Target, the DUF6193 family natural product biosynthesis protein from Actinomycetes: MLTRRGEVVELGPARVVAAEWQWLRQRADETDRPSHRALIEAAYDEPRLRQLYPYMSHSVLNFSTTTGYPFSPSPVSLGALGSHSNFRVWRRSEVLGETATAAQAVALAVSHLPADLGPAVAGRYEA

Starting minibinder: MNHEDFSQEEKHDIYDFLSNDDFFDEAMEIDDDEELMKFLKQISEHFDNKDLLMFVLKNEIEFYKNEGMMPEYLKFLERLLKVAEKNQ

Backbone model:
């Protein structure tokens, strides 16, 4: 996989995505934020989101269609609101709804995903 | 800048910071502008790779501008970027 000539052998995109989910889920287990953990685990259980590259900024879980930076615009974004078990779903600047559970937030998000959305691809996003 | 020049560990360090609200929450509690700027300077100095920090901040700022959400967090990022650029 990796070479010792000072080069980094890049993993295929599916392995990069899986590794990033593993990192994110491990990080969520290490923090004392139950709503963040609930959101990340619910999203990981959903195949249509699990195929995308996840990143969390502030309290918002986002998804990139590319594995490299800069990331794509997120097709949907999921937020854990404050210290309560309330969740919010966005598409761009549009609030799609709020839900009482992470599973409901993921279901709402999935209902708004583009039909032709496929696995994240290698490289950076180019508009 | 080519993001391919940065390691996954360096990106994870910055994204671990971005996913942690403690610094943002602390910044929101500081009333004095001089004290706030000192705090933001300390944050920027934590990162060894200032070029990567600024690159990530610029893209995160663009993201939050385009998504139209979390205006106080956007302001925090903009101030942090300004401090990081000033210390180049």
């Amino acid at each position: 996989m990796l070479t010792r000539r000072g080069e980094v052998v890049e993993l295929g995109p599916a392995r990069v995505v899986a590794a990033e989910w593993q990192w994110l889920r491990q990080r969520a287990d290490e923090t004392d934020r139950p709503s963040h953990r609930a959101l990340i685990e619910a999203a990981y259980d959903e195949p249509r989101l699990r195929q995308l590259y996840p990143y969390m900024s502030h309290s918002v879980l986002n998804f990139s269609t590319t594995t490299g930076y800069p990331f794509s615009p997120s097709p949907v974004s999921l937020g854990a609101l404050g210290s309560h078990s309330n969740f919010r779903v966005w598409r761009r600047s549009e609030v799609l709804g709020e839900t009482a559970t992470a599973a409901q937030a993921v279901a709402l998000a999935v209902s708004h995903l583009p039909a032709d959305l496929g696995p994240a691809v290698a490289g950076r996003y180019e508009a | 800048m080519n993001h391919e020049d940065f390691s996954q560990e360096e990106k994870h360090d910055i994204y671990d910071f971005l996913s942690n609200d403690d610094f943002f929450d602390e910044a929101m509690e500081i009333d004095d502008d001089e004290e706030l700027m000192k705090f933001l300077k300390q944050i920027s100095e934590h990162f060894d790779n200032k070029d990567l920090l600024m690159f990530v901040l610029k893209n995160e700022i663009e993201f939050y501008k385009n998504e139209g959400m979390m205006p106080e967090y956007l302001k925090f990022l903009e101030r942090l970027l300004k401090v990081a650029e000033k210390n180049q």

All structures and binding effects here are computed estimates that still need experimental confirmation.

## Candidate 1

After binder Glu67→Gln, the predicted interface is much more stable. Glutamate forms a salt bridge with target Arg92. Glutamine gives that up, rests against target Pro73 and Ser74, and hydrogen-bonds to the Ser74 backbone, while the backbone bond to target Ser93 persists. A neutral amide may suit these loops better than a charge. This becomes the reference.

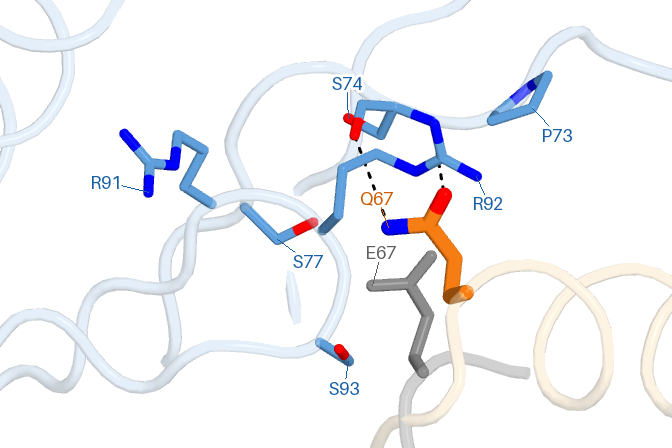
Glu67→Gln near target Pro73, Ser74, Arg92 and Ser93, with the old side chain gray, the new one orange and target residues blue. Dashes in these pictures mark polar contacts in a single prediction; only those that persist from model to model count as bonds in the text.

## Candidate 2

His12→Leu, Met69→Arg and Leu77→Tyr together improve predicted binding. The pose shifts, and binder position 12 leaves target Glu20 and Trp23 for Arg5, Tyr69 and Phe71, whose rings suit a nonpolar leucine. Binder Arg69 keeps methionine's contact with target Trp90 and adds a hydrogen bond to the Arg92 backbone. Binder Tyr77 bonds to target His58, where leucine had no steady contact. Their separate contributions are unknown, and all three enter the reference.

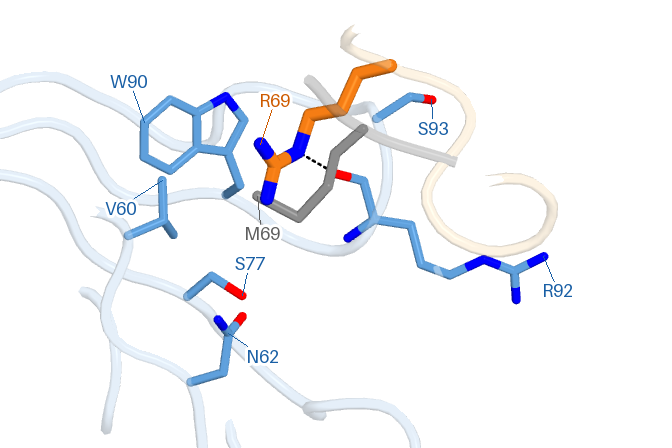
Met69→Arg near target Ser77, Trp90, Arg92 and Ser93.

## Candidate 3

Next to the reference, the Ser19→Thr variant is predicted to bind better. Both residues lie against target Ser57 and make a backbone hydrogen bond with His58, so the contacts do not explain the gain. Threonine is carried forward.

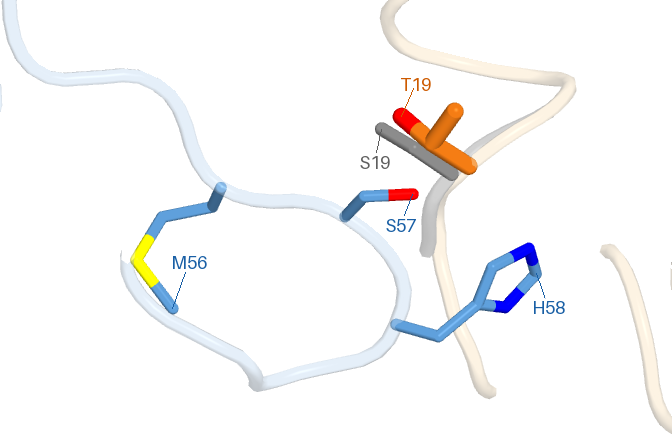
Ser19→Thr beside target Met56, Ser57 and His58.

## Candidate 4

Given Gln8→Lys, Glu9→Val, Asp16→Gln and Arg69→Asp, predicted binding drops sharply. In the binder's first helix, Lys8 loses the hydrogen bond to the target Tyr69 backbone, position 9 stays peripheral, and Gln16 trades a salt bridge with target Arg4 for contacts with Arg5 and Trp23. The short, acidic Asp69 loses target Trp90 and the Arg92 backbone. That may be costly, though no single cause is isolated. The reference stands.

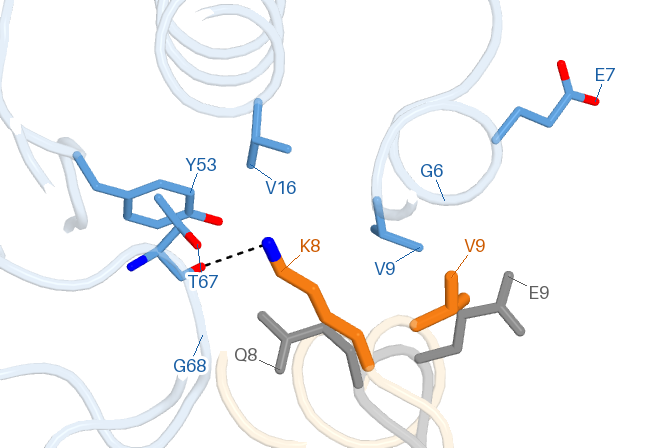
Gln8→Lys and Glu9→Val near target Gly6, Thr67 and Gly68.

## Candidate 5

The binder with Phe63→Trp is a predicted hit comparable to the reference. Both rings, on the fourth helix, lie against target Tyr55. The larger indole also hydrogen-bonds to it and reaches target Asn62, without evident benefit. Phenylalanine stays.

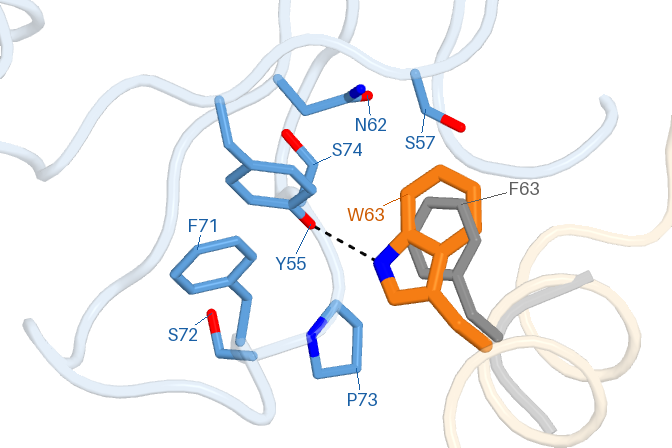
Phe63→Trp near target Tyr55 and Asn62.

## Candidate 6

What His3→Ala, Phe17→Val, Phe39→Tyr and Phe63→Trp do to predicted binding is strengthen it. Binder Ala3 gains contact with target Arg124, Trp63 again engages target Tyr55 and Asn62, and binder Met70 settles against target Trp90. Binder positions 17 and 39 have no steady target contact before or after. Since Trp63 alone was neutral, the gain presumably needs at least one other replacement. All four join the reference.

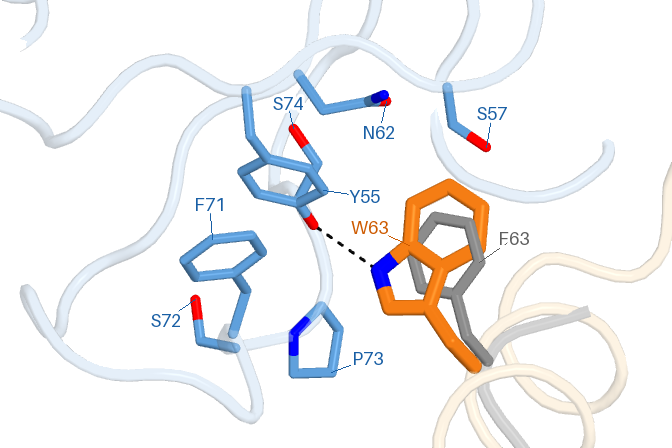
Phe63→Trp, as part of this combination, near target Tyr55 and Asn62.

## Candidate 7

The modelled interface after Tyr15→Phe is about as stable as before. Removing the hydroxyl costs a hydrogen bond to the target Met56 backbone, but the ring stays against target Tyr69 and Phe71 and adds Tyr55. Aromatic contact may matter more here than the hydroxyl. The reference keeps tyrosine.

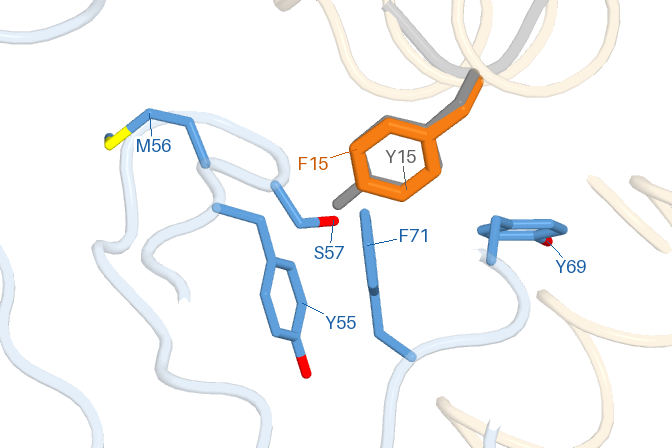
Tyr15→Phe among target Tyr55, Met56, Tyr69 and Phe71.

## Candidate 8

Lys11→Leu, Phe55→Leu, Val56→Ser and Arg69→Ile together hardly move predicted binding. Binder Leu11 still touches target Tyr69 but loses its hydrogen bond, while Leu55 and Ser56 largely withdraw from that ring. Binder Ile69 keeps target Trp90 without arginine's bonds to Ser77 and Arg92. New contacts from binder Ala3 and Gln8 may offset these losses. None of the replacements is kept.

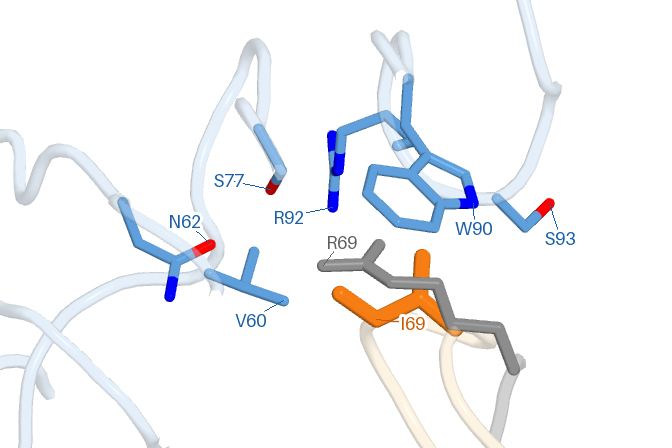
Arg69→Ile near target Ser77, Trp90 and Arg92.

## Candidate 9

Against the reference, the variant with Asn2→Gln, Glu4→Tyr, Asn20→Gly and Asp21→Glu is expected to bind worse. Binder positions 2 and 20 contribute little contact either way. Binder Tyr4 cannot keep glutamate's salt bridge with target Arg124, and Ala3 loses that residue too. The longer binder Glu21 pairs with target Arg33, abandoning hydrogen bonds to His58 and Ser59. Losses at either site could be responsible. The reference is unchanged.

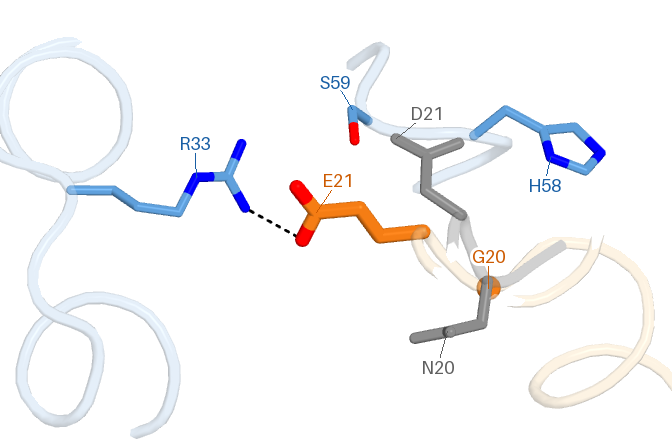
Asp21→Glu and Asn20→Gly near target Arg33, His58 and Ser59.

## Candidate 10

With Gln8→Leu, computed binding stays level. Glutamine hydrogen-bonds to the backbone of target Thr67 and Tyr69, whereas leucine simply lies against Gly68 and Tyr69. Nonpolar contact seems an adequate substitute, but glutamine stays.

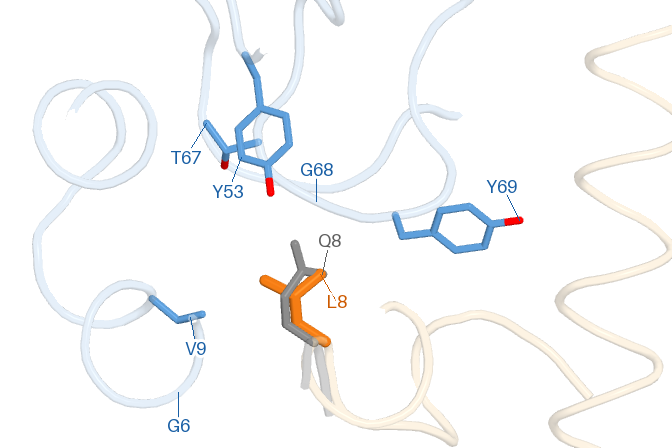
Gln8→Leu beside target Thr67, Gly68 and Tyr69.

## Candidate 11

The Gln8→Asn binder is predicted to be on a par with the reference. The shorter amide retains the bond to the target Tyr69 backbone but loses Thr67 and Gly68, suggesting that those contacts are dispensable. It is not adopted.

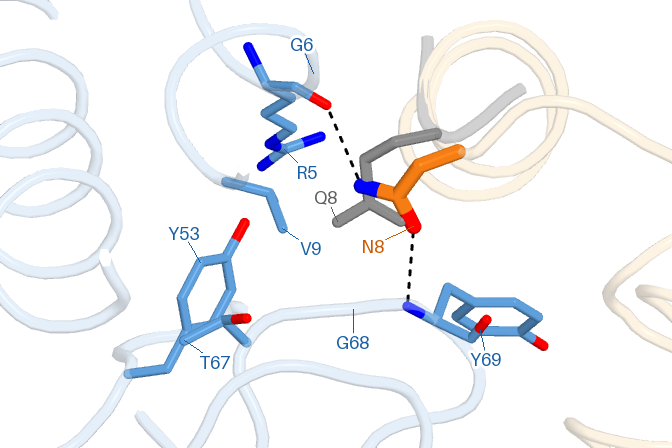
Gln8→Asn beside target Thr67, Gly68 and Tyr69.

## Candidate 12

The combined effect of Leu12→His, Leu18→Asp, Glu60→Asp and Arg69→Lys is to weaken predicted binding greatly. The binder cannot be placed reliably, so its new contacts are unknown. In the reference, Leu12 meets target Arg5 and Phe71, Glu60 bonds to target Tyr69, and Arg69 lies on target Trp90. Binder Leu18 only grazes the target, so a charge there might instead disturb the binder's own fold. The reference stands.

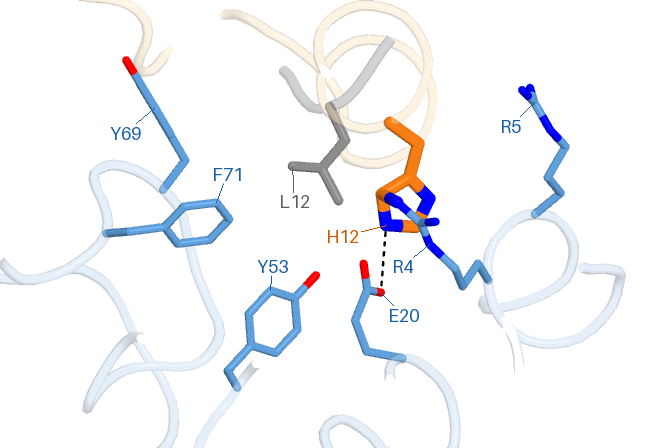
Leu12→His, with target Arg5, Tyr69 and Phe71 drawn.

## Candidate 13

After Gln8→Tyr, the predicted interface is about equally stable. The ring gives up glutamine's bonds to the target backbone, but touches target Arg5, Val9 and Gly68 and hydrogen-bonds to Tyr53. This site appears to accept quite different side chains. Glutamine remains.

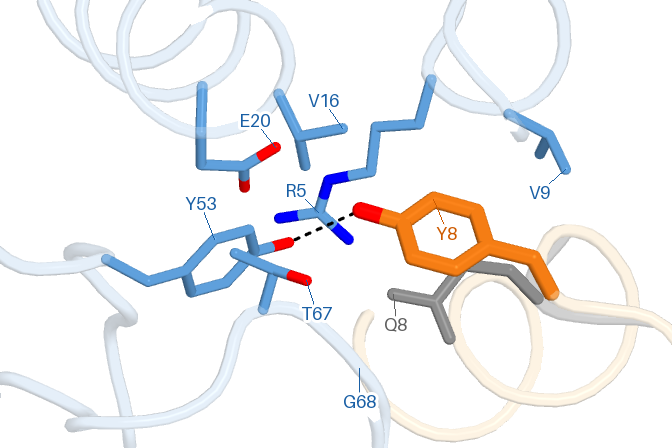
Gln8→Tyr near target Arg5, Val9, Tyr53 and Gly68.

## Candidate 14

Phe24→Asn, Val56→Trp, Tyr64→Ser and Tyr73→Leu together severely impair modelled binding. Binder Trp56 keeps valine's contacts with target Tyr69 and adds a hydrogen bond. The other replacements remove aromatic rings from around target His58: Asn24 offers a hydrogen bond instead, Leu73 still touches it, and Ser64 loses both His58 and Ser57. Dismantling this aromatic surround is a plausible cause, though it is not tested separately. Nothing is carried forward.

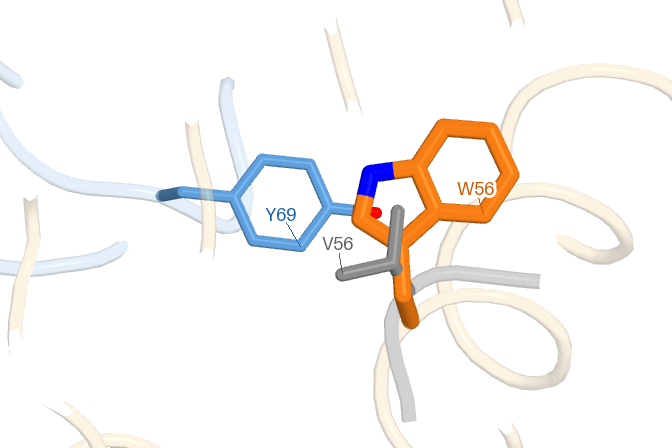
Val56→Trp beside target Tyr69.

## Candidate 15

Compared with the reference, the Gln67→Tyr variant is predicted to bind worse. The ring lies against target Pro73 and Arg92, but the backbone bond to Ser93 disappears, as does binder Met70's contact with target Trp90. The added bulk may push this end of the fourth helix out of place. Glutamine is retained.

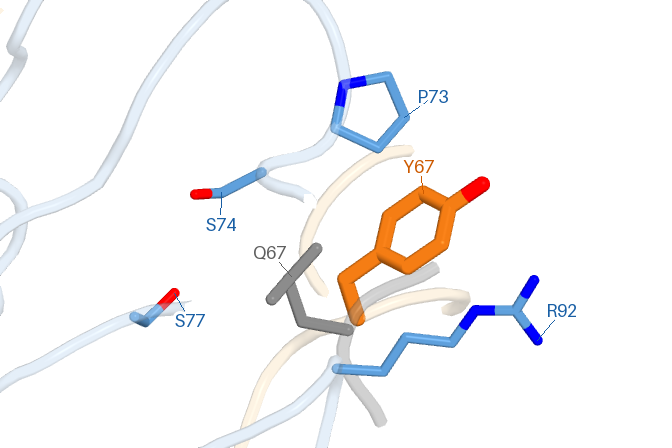
Gln67→Tyr near target Pro73 and Arg92.

## Candidate 16

Given Asp16→Leu, Asp21→Glu, Phe24→Tyr and Glu60→Arg, expected binding holds steady. Binder Leu16 exchanges a salt bridge with target Arg5 for nonpolar contact with Trp23, and binder Arg60 bonds to target Ser57 instead of Tyr69. Binder Glu21 loses target Ser59, but both it and Tyr24 stay against His58, which may explain the tolerance. The reference is unchanged.

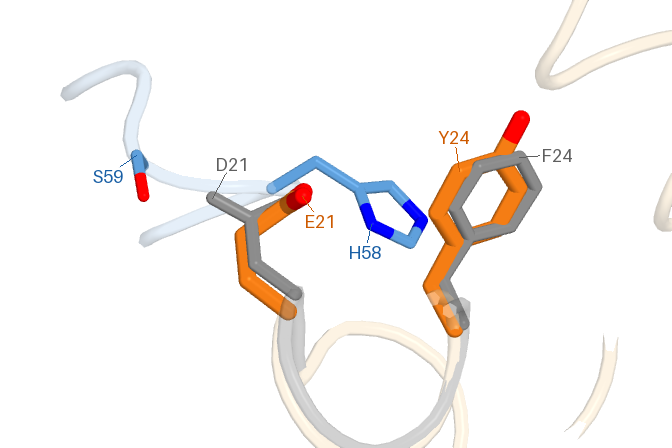
Asp21→Glu and Phe24→Tyr beside target His58 and Ser59.

## The final design

The best design is candidate 6, which also carries the replacements from candidates 1, 2 and 3. It is predicted to bind far better than the starting minibinder, with a confidently modelled interface.

Final sequence: MNAEDFSQEEKLDIYDVLTNDDFFDEAMEIDDDEELMKYLKQISEHFDNKDLLMFVLKNEIEWYKNQGRMPEYLKFYERLLKVAEKNQ

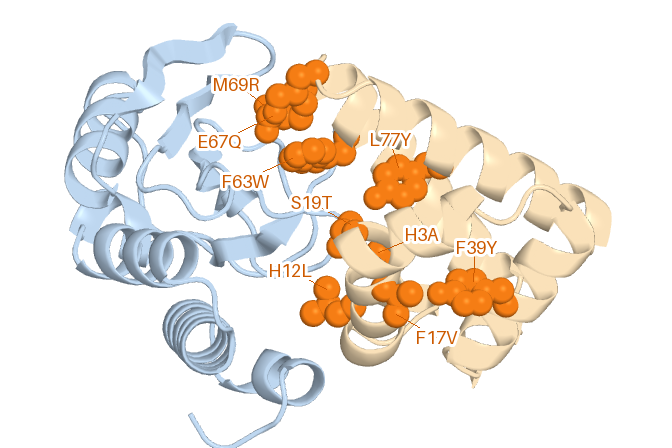
The final complex, with the target pale blue, the binder pale orange and side chains that differ from the start as orange spheres.

## What the predictions favor

Around target His58, the predictions favor aromatic rings at binder positions 24, 64 and 73, with Asp21 and Tyr77 supplying hydrogen bonds and threonine preferred to serine at 19. Target Tyr69 and Phe71 are met by binder Leu12 and an aromatic ring at 15, while target Tyr55 accepts phenylalanine or tryptophan at binder position 63. Binder Ala3 and Glu4 reach target Arg124, although their individual value is untested.

The clearest preference is glutamine at binder position 67, over both glutamate and tyrosine. Nearby, binder position 69 appears to need a side chain that can lie against target Trp90, such as arginine or isoleucine. Binder position 8 is permissive, accepting glutamine, leucine, asparagine or tyrosine.

On the evidence of combined replacements only, the predictions argue against stripping the rings around target His58, placing aspartate at binder positions 18 or 69, or losing the contacts with target Arg124. An extra hydrogen bond or salt bridge does not by itself ensure better predicted binding.